The target is holo-[acyl-carrier-protein] synthase.

Target sequence (residues written without a prefix): MIVGVGIDVVDVARFMATIERVPALRTRLFTPDERDLPDASLAARFAAKEAIAKALGAPPGMSWQDATVRRVVGAQPVVEMTGTVLARARELGVDRFHLSISHDAGIASAMVVAERD

Starting antibody Fv (heavy chain H: and light chain L:, each numbered sequentially): VH: EVQLLESGGGLVQPGGSLRLSCAASGFEFAISSMSWVRQAPGKGLEWVSSISFIMDDAYYADSVKGRFTISRDNSKNTLYLQMNSLRAEDTAVYYCARGSVSFGSSFGPMVVWGQGTTVTVSS VL: QAVLTQPASLSASPGASASLTCTLRSGISVGVQNIYWYQQKPGSPPQYLLRYYSDSFKQQGSGVPSRFSGSKDASANAGILLISGLQSEDEADYYCMIGLGNRRVFGGGTKLTVL

Here is the predicted structure of the unmutated complex.
């Protein structure tokens, strides 16, 4: 049963210009496992986290550090939830996220489906 | 200390234009969502417009769509509201407000408010 | 049909408790909403008080005394602001707010008088 869906689209160049202007954003928005990724991959993770928030009903108070987007070569990206994000997912009965990420034509996009049995 | 100071209010005739400014200090302006909220004399609060953090997506109340434009200049830490085709019902105190800077907070609570600037639309 | 309905006024005695309600329109369930509360004193801008979604997912505004708390009454489809130990400085207008899609919607406000 689908609990929520989210989509977000990010202009990679504009996102990275903001990161350059406010360097602390990299450490605020991304977990240690994510921080050293290439710029397009960072923009895609930002889009994914925004899509996750939308799928969970966009409650304030969730931490950026409590969602990690992981990708093994040749596999679909997955969301690791901890802390405030996991707590919200449990309140909604969400036991699974489906995540798709695309980079093309200077645009990063992400779509998230939150599901429960 | 977080501070928000609105300016640019005044008396204007119907059909006229004004540009409101909100000078911000004491926080990371570029990564904060920002909002305008208005209050007509003797009336309650009405949300007018918001701008999301980082990507600056803009959203408007139905009553102002097509007439008002929210924007910001991160180099000056300043939020703007361009108000065109003003009507008598736009008469209000206009407050600038900052949202929280947490995950999923593009539309979180308005946690810090300015003192307001008064717009009067009258012939 | 108003999205959020608040009683226009409420009176309570110093030291007592006040329970301010914010009723959501039919078709919008309180159970899935963050309910935000604001206080506004005459001549002043609003101040953020708190957010309530659930006991596990709530937030007190900075400097807001713990005698202010939020809850929900699911049977009434309402958010509730409880103010205990009322003081004369609690006399103010109180607004609830929700996010609805990409918009924010305020209730009409309740004037609390402390007699």
């Amino acid at each position: 049963m689908i609990v929520g869906v989210g989509i977000d689209v990010v202009d990679v160049a504009r996102f990275m210009a903001t990161i350059e202007r406010v360097p602390a954003l990299r450490t605020r928005l991304f977990t240690p496992d994510e921080r050293d990724l290439p710029d397009a991959s960072l923009a895609a993770r930002f889009a994914a986290k925004e899509a996750i928030a939308k799928a969970l009903g966009a409650p304030p108070g969730m931490s950026w550090q409590d969602a990690t987007v992981r990708r093994v070569v040749g596999a679909q990206p997955v969301v690791e939830m901890t802390g405030t994000v996991l707590a919200r997912a449990r309140e909604l009965g969400v036991d699974r996220f489906h995540l798709s990420i695309s980079h093309d034509a200077g645009i990063a996009s992400a779509m998230v489906v939150a599901e429960r049995d | 200390e977080v501070q928000l100071l609105e300016s640019g209010g005044g008396l204007v005739q119907p059909g006229g234009s004004l540009r409101l400014s909100c000078a911000a200090s004491g926080f990371e302006f570029a990564i904060s969502s920002m909002s305008w909220v208005r209050q007509a004399p003797g009336k309650g609060l009405e949300w007018v417009s918001s701008i999301s953090f980082i990507m600056d997506d803009a959203y408007y109340a139905d009553s102002v769509k097509g007439r008002f434009t929210i924007s910001r200049d991160n180099s000056k830490n300043t939020l703007y509201l361009q108000m065109n085709s003003l009507r008598a019902e736009d008469t209000a105190v206009y407050y600038c407000a900052r949202g929280s800077v947490s995950f999923g907070s593009s539309f979180g609570p308005m946690v810090v408010w300015g003192q307001g600037t008064t717009v009067t639309v009258s012939s | 049909q108003a999205v959020l309905t608040q009683p226009a006024s409420l009176s309570a005695s110093p030291g007592a408790s006040a329970s301010l309600t914010c009723t959501l329109r039919s078709g919008i369930s309180v159970g899935v909403q963050n309910i935000y509360w604001y206080q506004q004193k005459p001549g002043s801008p609003p101040q953020y008080l708190l957010r309530y979604y659930s006991d596990s997912f709530k937030q007190q505004g900075s400097g807001v005394p713990s005698r202010f708390s939020g809850s929900k009454d699911a049977s009434a489809n309402a958010g509730i602001l409880l103010i205990s130990g009322l003081q004369s400085e609690d006399e103010a207008d109180y607004y609830c707010m929700i996010g609805l899609g990409n918009r924010r919607v305020f209730g009409g406000g309740t004037k609390l008088t402390v007699l």

All structures and binding outcomes here are computed predictions, not measurements.

How do H:I31W, H:M55V and L:Y53W together affect complex formation? In the starting design, the first parent, H:I31 rests against L25 and R28. H:M55 touches V10, D11, R14 and F15, with a backbone hydrogen bond to R14. L:Y53 contacts E91 and hydrogen-bonds to R88.

Prediction: Complex formation is disfavoured, and the parent stays. The candidate cannot be placed reliably on the target, so no contacts explain the loss.

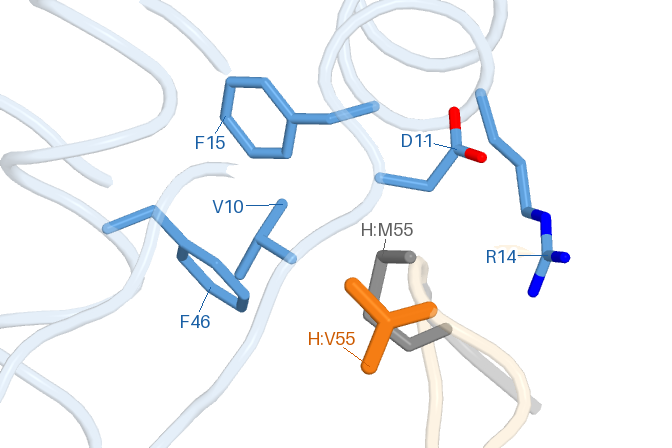
H:M55V beside V10, D11, R14 and F15, with the old side chain gray, the new one orange and target residues blue. Throughout, dashed lines are the polar contacts of just the one model drawn; the description keeps to bonds found in a majority of the models.

Could H:F103M boost binding? H:F103, in the third heavy-chain loop, sits among K49, A53, M62, S63, W64, A67 and V85, and its backbone hydrogen-bonds to that of M62.

Prediction: Yes, it likely boosts binding, and this candidate becomes the parent. Methionine keeps those contacts and adds I52, while the neighbouring H:G104 gains a backbone hydrogen bond to E50. A flexible hydrophobic chain may fit this pocket better than a rigid ring.

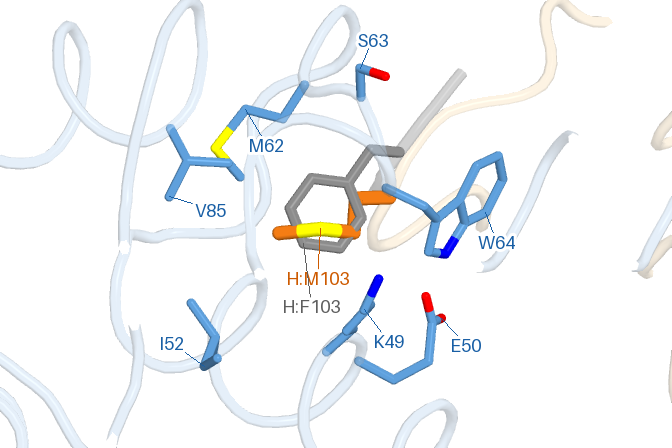
H:F103M among K49, I52, M62, W64 and V85.

Is the candidate with H:F53L, H:G104Y and L:F57Y a gain, a loss or neutral for binding? In the parent, H:F53 touches L25 and W64, H:G104 makes its backbone bond to E50, and L:F57 lies against P59.

Prediction: A large loss, so the parent stays. No dependable bound arrangement emerges. Tyrosine in place of glycine might crowd the loop beside the pocket, but its effect cannot be separated from the others.

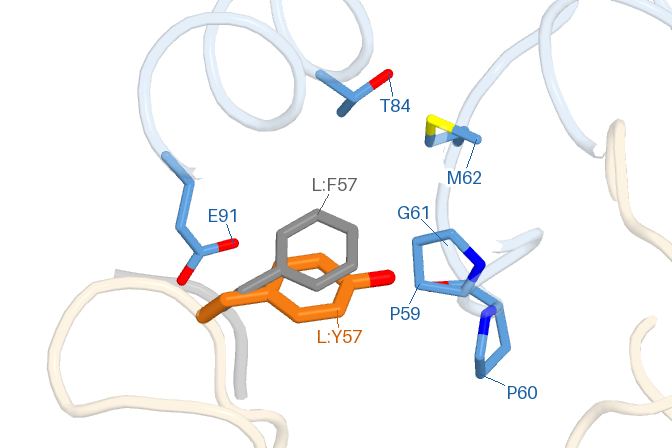
L:F57Y near P59, P60 and M62, with the candidate overlaid on the parent's pose.

In brief, what is the effect of H:I54E, H:S102L and L:S54Y on binding? H:I54 nestles among F15, L25, L29 and F46. H:S102 hydrogen-bonds to the G61 backbone, and L:S54 to E91.

Prediction: Strongly negative, and nothing is kept. The binder's placement becomes uncertain. Burying a charged glutamate in a hydrophobic patch is a plausible cost, as is removing two hydrogen-bonding serine hydroxyls.

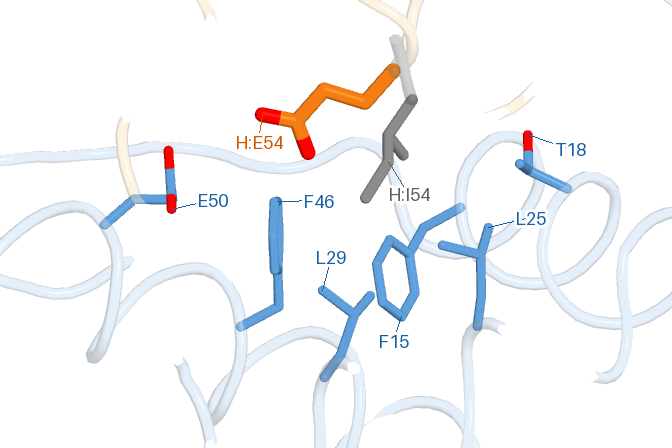
H:I54E among F15, L25, L29 and F46, with the candidate overlaid on the parent's pose.

Do H:S102Y, L:N34A and L:Y53F improve, impair or maintain binding? H:S102 touches G61 and bonds to its backbone, L:N34 meets P60, and L:Y53 lies against R88 and E91, hydrogen-bonding to R88.

Prediction: They likely improve it greatly, and all three enter the parent. H:Y102 covers P60 and G61, L:A34 still meets P60, and L:F53 contacts P59, P60 and R88. H:D57 gains a salt bridge to R14, while L:R51 loses its hydrogen bond to the P60 backbone. Nonpolar packing around the target's two prolines seems to outweigh the lost hydrogen bonds, though no single substitution can be credited.

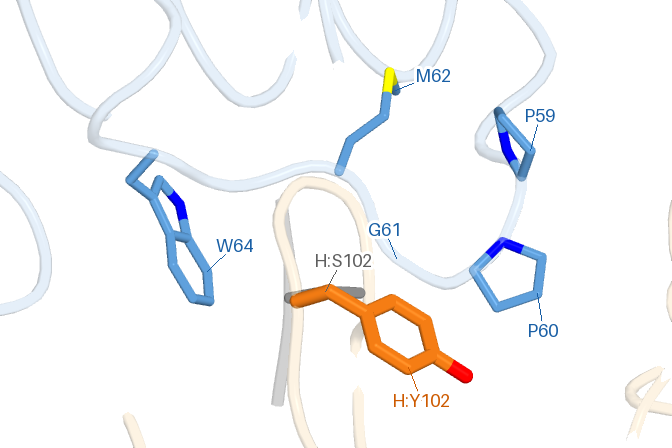
H:S102Y beside P59, P60 and G61.

What happens to complex formation with H:I31E, H:M103F and L:F53D? H:I31 touches L25, H:M103 fills the pocket by I52 and W64, and L:F53 contacts P59, P60 and R88.

Prediction: It is strongly disfavoured, and the parent stays. H:E31 forms a salt bridge with R28, and L:D53 another with R88. However, H:F103 lies outside the pocket, only grazing P59, and L:D53 gives up the prolines. The charge pairs apparently cannot repay the lost packing. Phenylalanine occupies this pocket in the starting design, so its size alone does not explain the displacement.

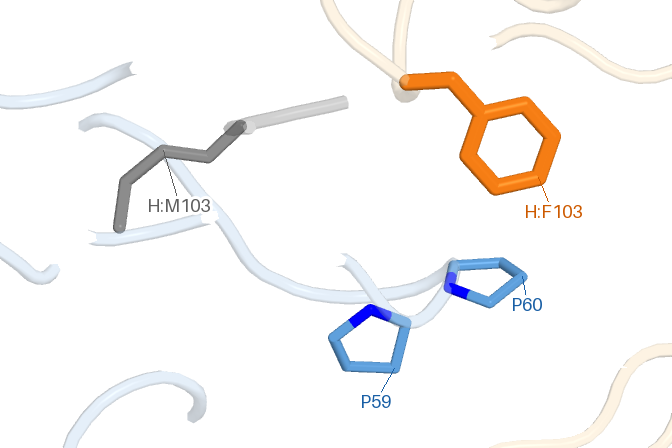
H:M103F near P59 and P60, with the parent overlaid on the candidate's pose.

Could H:M55L strengthen binding? H:M55 lies against R14 and F15 and makes a backbone hydrogen bond to R14.

Prediction: No, binding likely stays level, and methionine is retained. Leucine reproduces the packing and the hydrogen bond, as might be expected of a similarly sized hydrophobic residue where the bond involves the main chain.

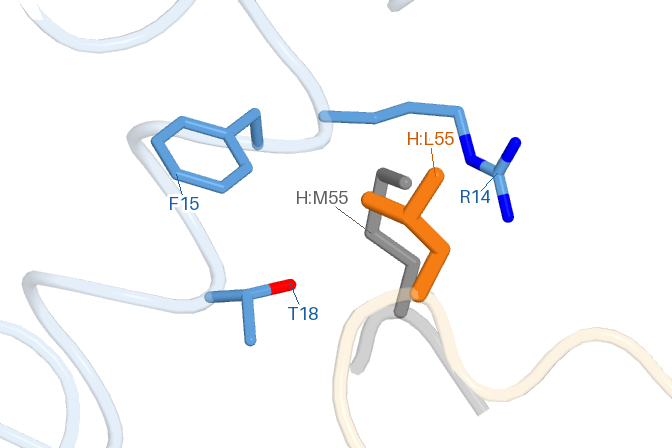
H:M55L beside R14, F15 and T18.

Is L:V32R a gain, a loss or neutral for binding? L:V32, in the first light-chain loop, has no consistent contact with the target.

Prediction: Neutral, and the parent is unchanged. Arginine finds no lasting partner either, probably because this position lies too far from the target.

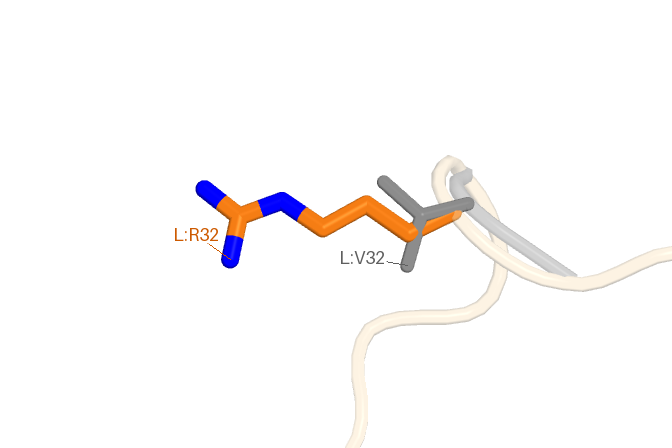
L:V32R, with no target residue close enough to draw.

How do H:M55L, H:D57R and H:G104A affect binding? H:M55 touches R14 and F15, H:D57 forms the salt bridge with R14, and H:G104 bonds to E50.

Prediction: Negative, so none is kept. H:R57 trades the salt bridge for a hydrogen bond to the V9 backbone. H:A104 keeps the E50 bond and touches A53, but H:M103 loses I52. Since H:M55L alone is neutral, the likelier causes are a positive charge near R14 or a disturbed fit at the pocket.

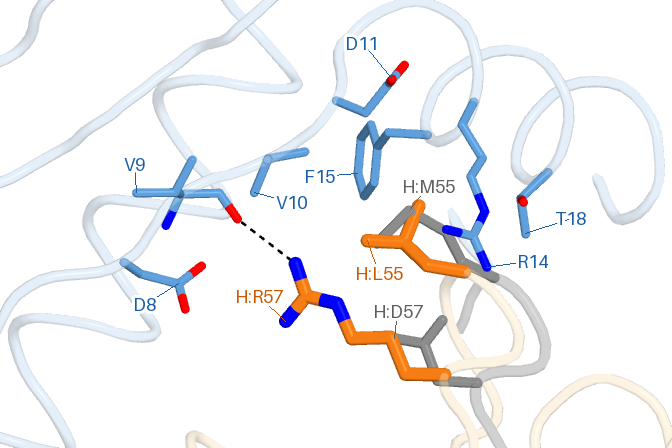
H:M55L and H:D57R near V9, R14 and F15.

Would H:F53Y, H:G104E and L:F57H improve, impair or maintain binding? H:F53 contacts L25 and W64, H:G104 bonds to E50, and L:F57 rests on P59, M62 and R88.

Prediction: They likely impair it severely, and the parent stays. The binder shifts, leaving H:Y53 just brushing W64, H:E104 faintly touching G61 and M62, and L:H57 against T84. The backbone bonds to E50 and R14 disappear. Repulsion between the new glutamate and E50 may contribute.

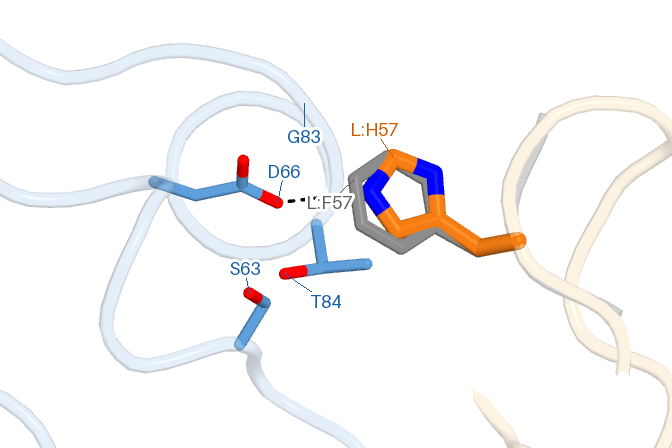
L:F57H near S63, D66 and T84, with the parent overlaid on the candidate's pose.

How does complex formation respond to H:M55I, H:M103V and L:Y36L? H:M55 lies on R14 and F15, H:M103 reaches I52 and V85 in the pocket, and L:Y36 only skims P60.

Prediction: It is strongly disfavoured, and the candidate is dropped. There is no trustworthy bound structure to inspect. Short, branched valine may underfill the pocket, although the other substitutions could share the blame.

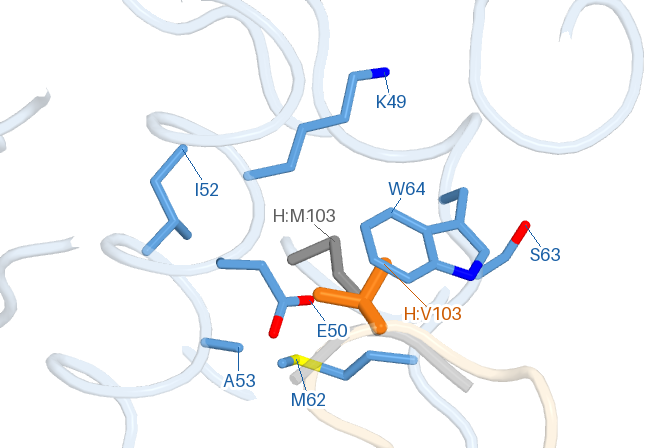
H:M103V among K49, I52, A53, M62 and W64.

Could H:A30I, H:M103W and L:A34Q boost binding? H:A30 touches V22, H:M103 occupies the pocket with its backbone bonded to M62, and L:A34 sits against P60.

Prediction: No, they likely reduce it sharply, and the parent stays. H:I30 adds T18 and L25. H:W103 hydrogen-bonds to the K49 backbone but loses I52 and the M62 bond. L:Q34 makes no stable contact, and L:F53 loses both prolines. The larger side chains may disturb both the pocket and the proline packing.

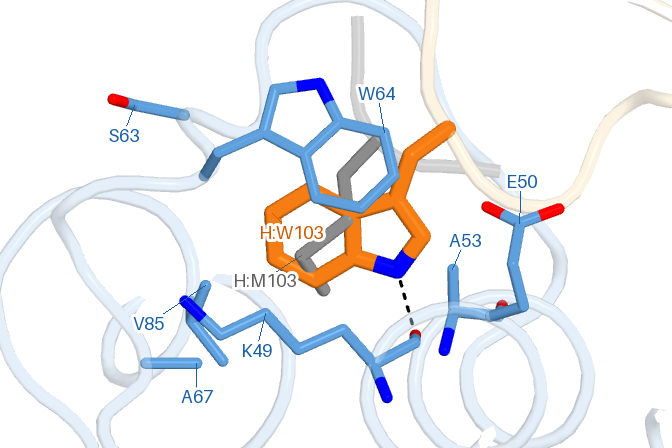
H:M103W among K49, A53, W64, A67 and V85.

Do H:F53W, H:D57E and L:R51F amount to a gain, a loss or no change in binding? H:F53 touches L25 and W64, H:D57 pairs with R14, and the framework residue L:R51 lies against P60.

Prediction: Essentially no change, so the parent stays. H:W53 extends to L29 and F46, L:F51 keeps P60, and L:S56 gains a hydrogen bond to E91. Meanwhile H:E57 loses the salt bridge and H:I54 loses L29. Gains and losses may cancel.

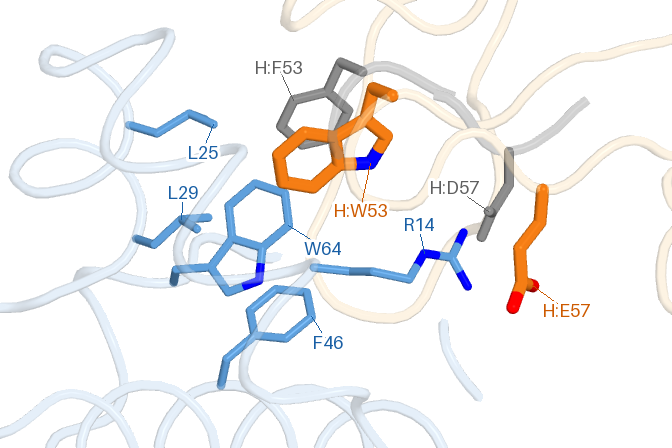
H:F53W and H:D57E near R14, L25, L29, F46 and W64.

What do H:M55W, H:V101Q and H:M103L do to binding? H:M55 contacts R14 and F15, H:V101 grazes R28 and W64, and H:M103 fills the pocket.

Prediction: Neutral, and none is carried forward. H:W55 keeps the packing but not the R14 hydrogen bond, and H:Q101 settles against W64. H:L103 retains the M62 bond and touches E50, while losing I52 and V85. Leucine seems a tolerable pocket residue, at least in this combination.

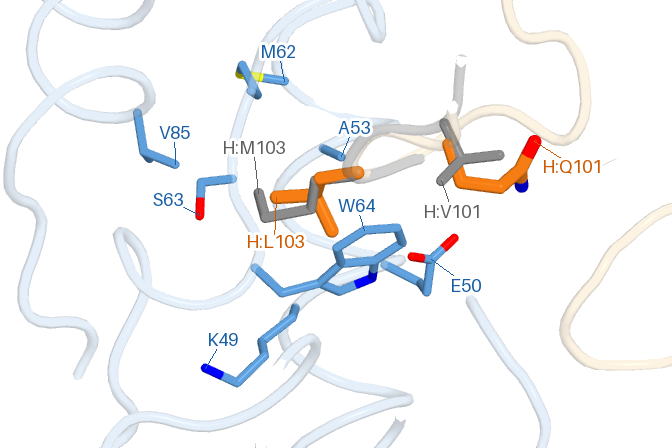
H:M103L and H:V101Q near K49, E50, M62 and W64.

Are H:I31L, H:F53I and H:M55Y expected to improve, impair or maintain binding? H:I31 touches L25, H:F53 touches L25 and W64, and H:M55 contacts R14 and F15, with a backbone bond to R14.

Prediction: They likely improve it, and this candidate becomes the parent. H:L31 contacts A24 and L25 and makes a backbone hydrogen bond to R28. H:I53 only brushes L25, and H:Y55 lies on R14 and F15 without the hydrogen bond. New backbone bonds link H:I54 to T18 and H:V101 to R28, and H:D56 forms a salt bridge with R21. The trio may let the heavy-chain loops settle better against the target's helices.

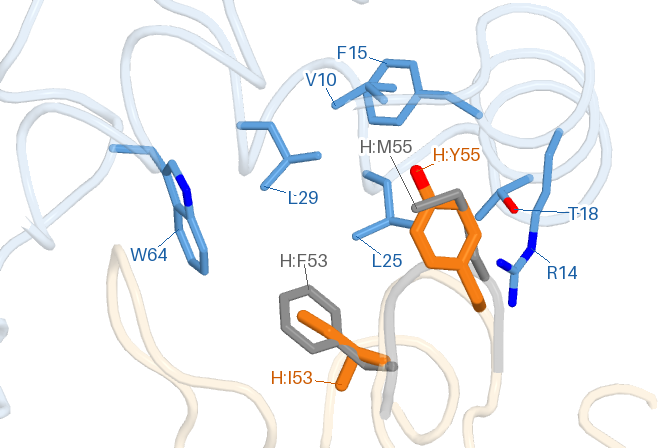
H:M55Y and H:F53I near R14, F15, T18, L25 and W64.

What does L:F53D alone do to complex formation? L:F53 lies against P59, P60 and R88.

Prediction: Complex formation is disfavoured, and phenylalanine stays. Aspartate scarcely reaches the prolines and forms no salt bridge with R88 here. This position appears to need a broad nonpolar face more than an opposite charge.

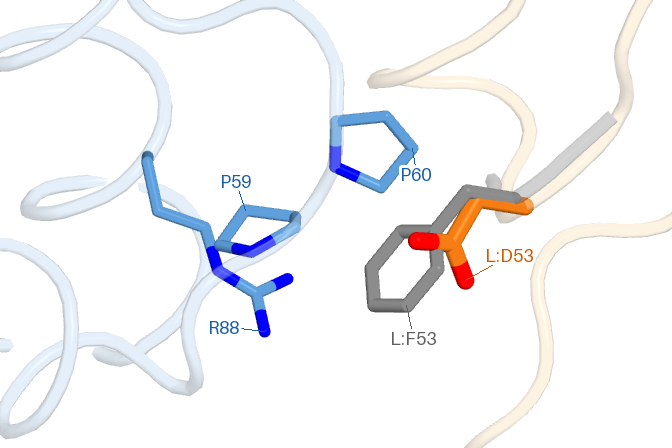
L:F53D beside P59, P60 and R88.

The best design carries H:I31L, H:F53I, H:M55Y, H:S102Y, H:F103M, L:N34A and L:Y53F. It is predicted to bind far better than the start, and its interface is modelled with confidence.

Final sequence: VH: EVQLLESGGGLVQPGGSLRLSCAASGFEFALSSMSWVRQAPGKGLEWVSSISIIYDDAYYADSVKGRFTISRDNSKNTLYLQMNSLRAEDTAVYYCARGSVYMGSSFGPMVVWGQGTTVTVSS VL: QAVLTQPASLSASPGASASLTCTLRSGISVGVQAIYWYQQKPGSPPQYLLRYFSDSFKQQGSGVPSRFSGSKDASANAGILLISGLQSEDEADYYCMIGLGNRRVFGGGTKLTVL

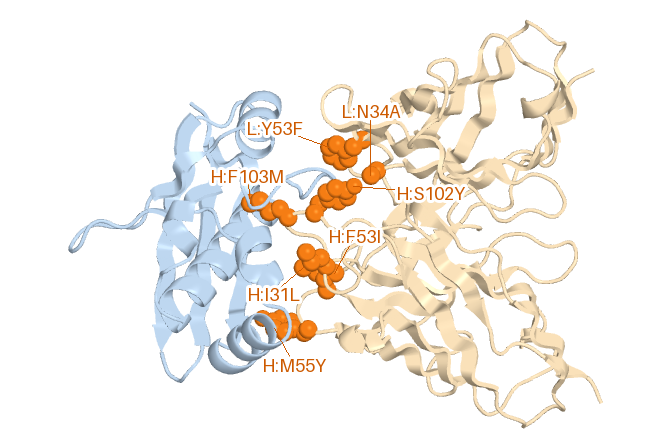
The whole final complex, with the target pale blue, the binder pale orange and side chains that differ from the start as orange spheres.

For this target, the predictions favour a flexible hydrophobic side chain at H:103, in the pocket lined by K49, I52, A53, M62, W64 and V85. Methionine does best, with its backbone bonded to M62 and that of H:G104 to E50. They also favour nonpolar cover over P59 and P60, supplied by the rings of H:Y102, L:F53 and L:F57 and the small L:A34. Single substitutions support H:M103 over phenylalanine and L:F53 over aspartate, while the other preferences rest on grouped changes.

Along the helices, the favoured design keeps hydrophobic H:I54 among F15, L25, L29 and F46, and H:L31 against A24 and L25. H:55 accepts several sizeable hydrophobic or aromatic residues. Around this packing, aspartates H:D56 and H:D57 pair with R21 and R14, and L:S54 hydrogen-bonds to E91.

The predictions argue against trading packing for charge, most clearly at L:53 and possibly at H:54. More tentatively, they discourage valine or tryptophan at H:103, replacing the glycine at H:104, glutamine at L:34, and a positive charge at H:57.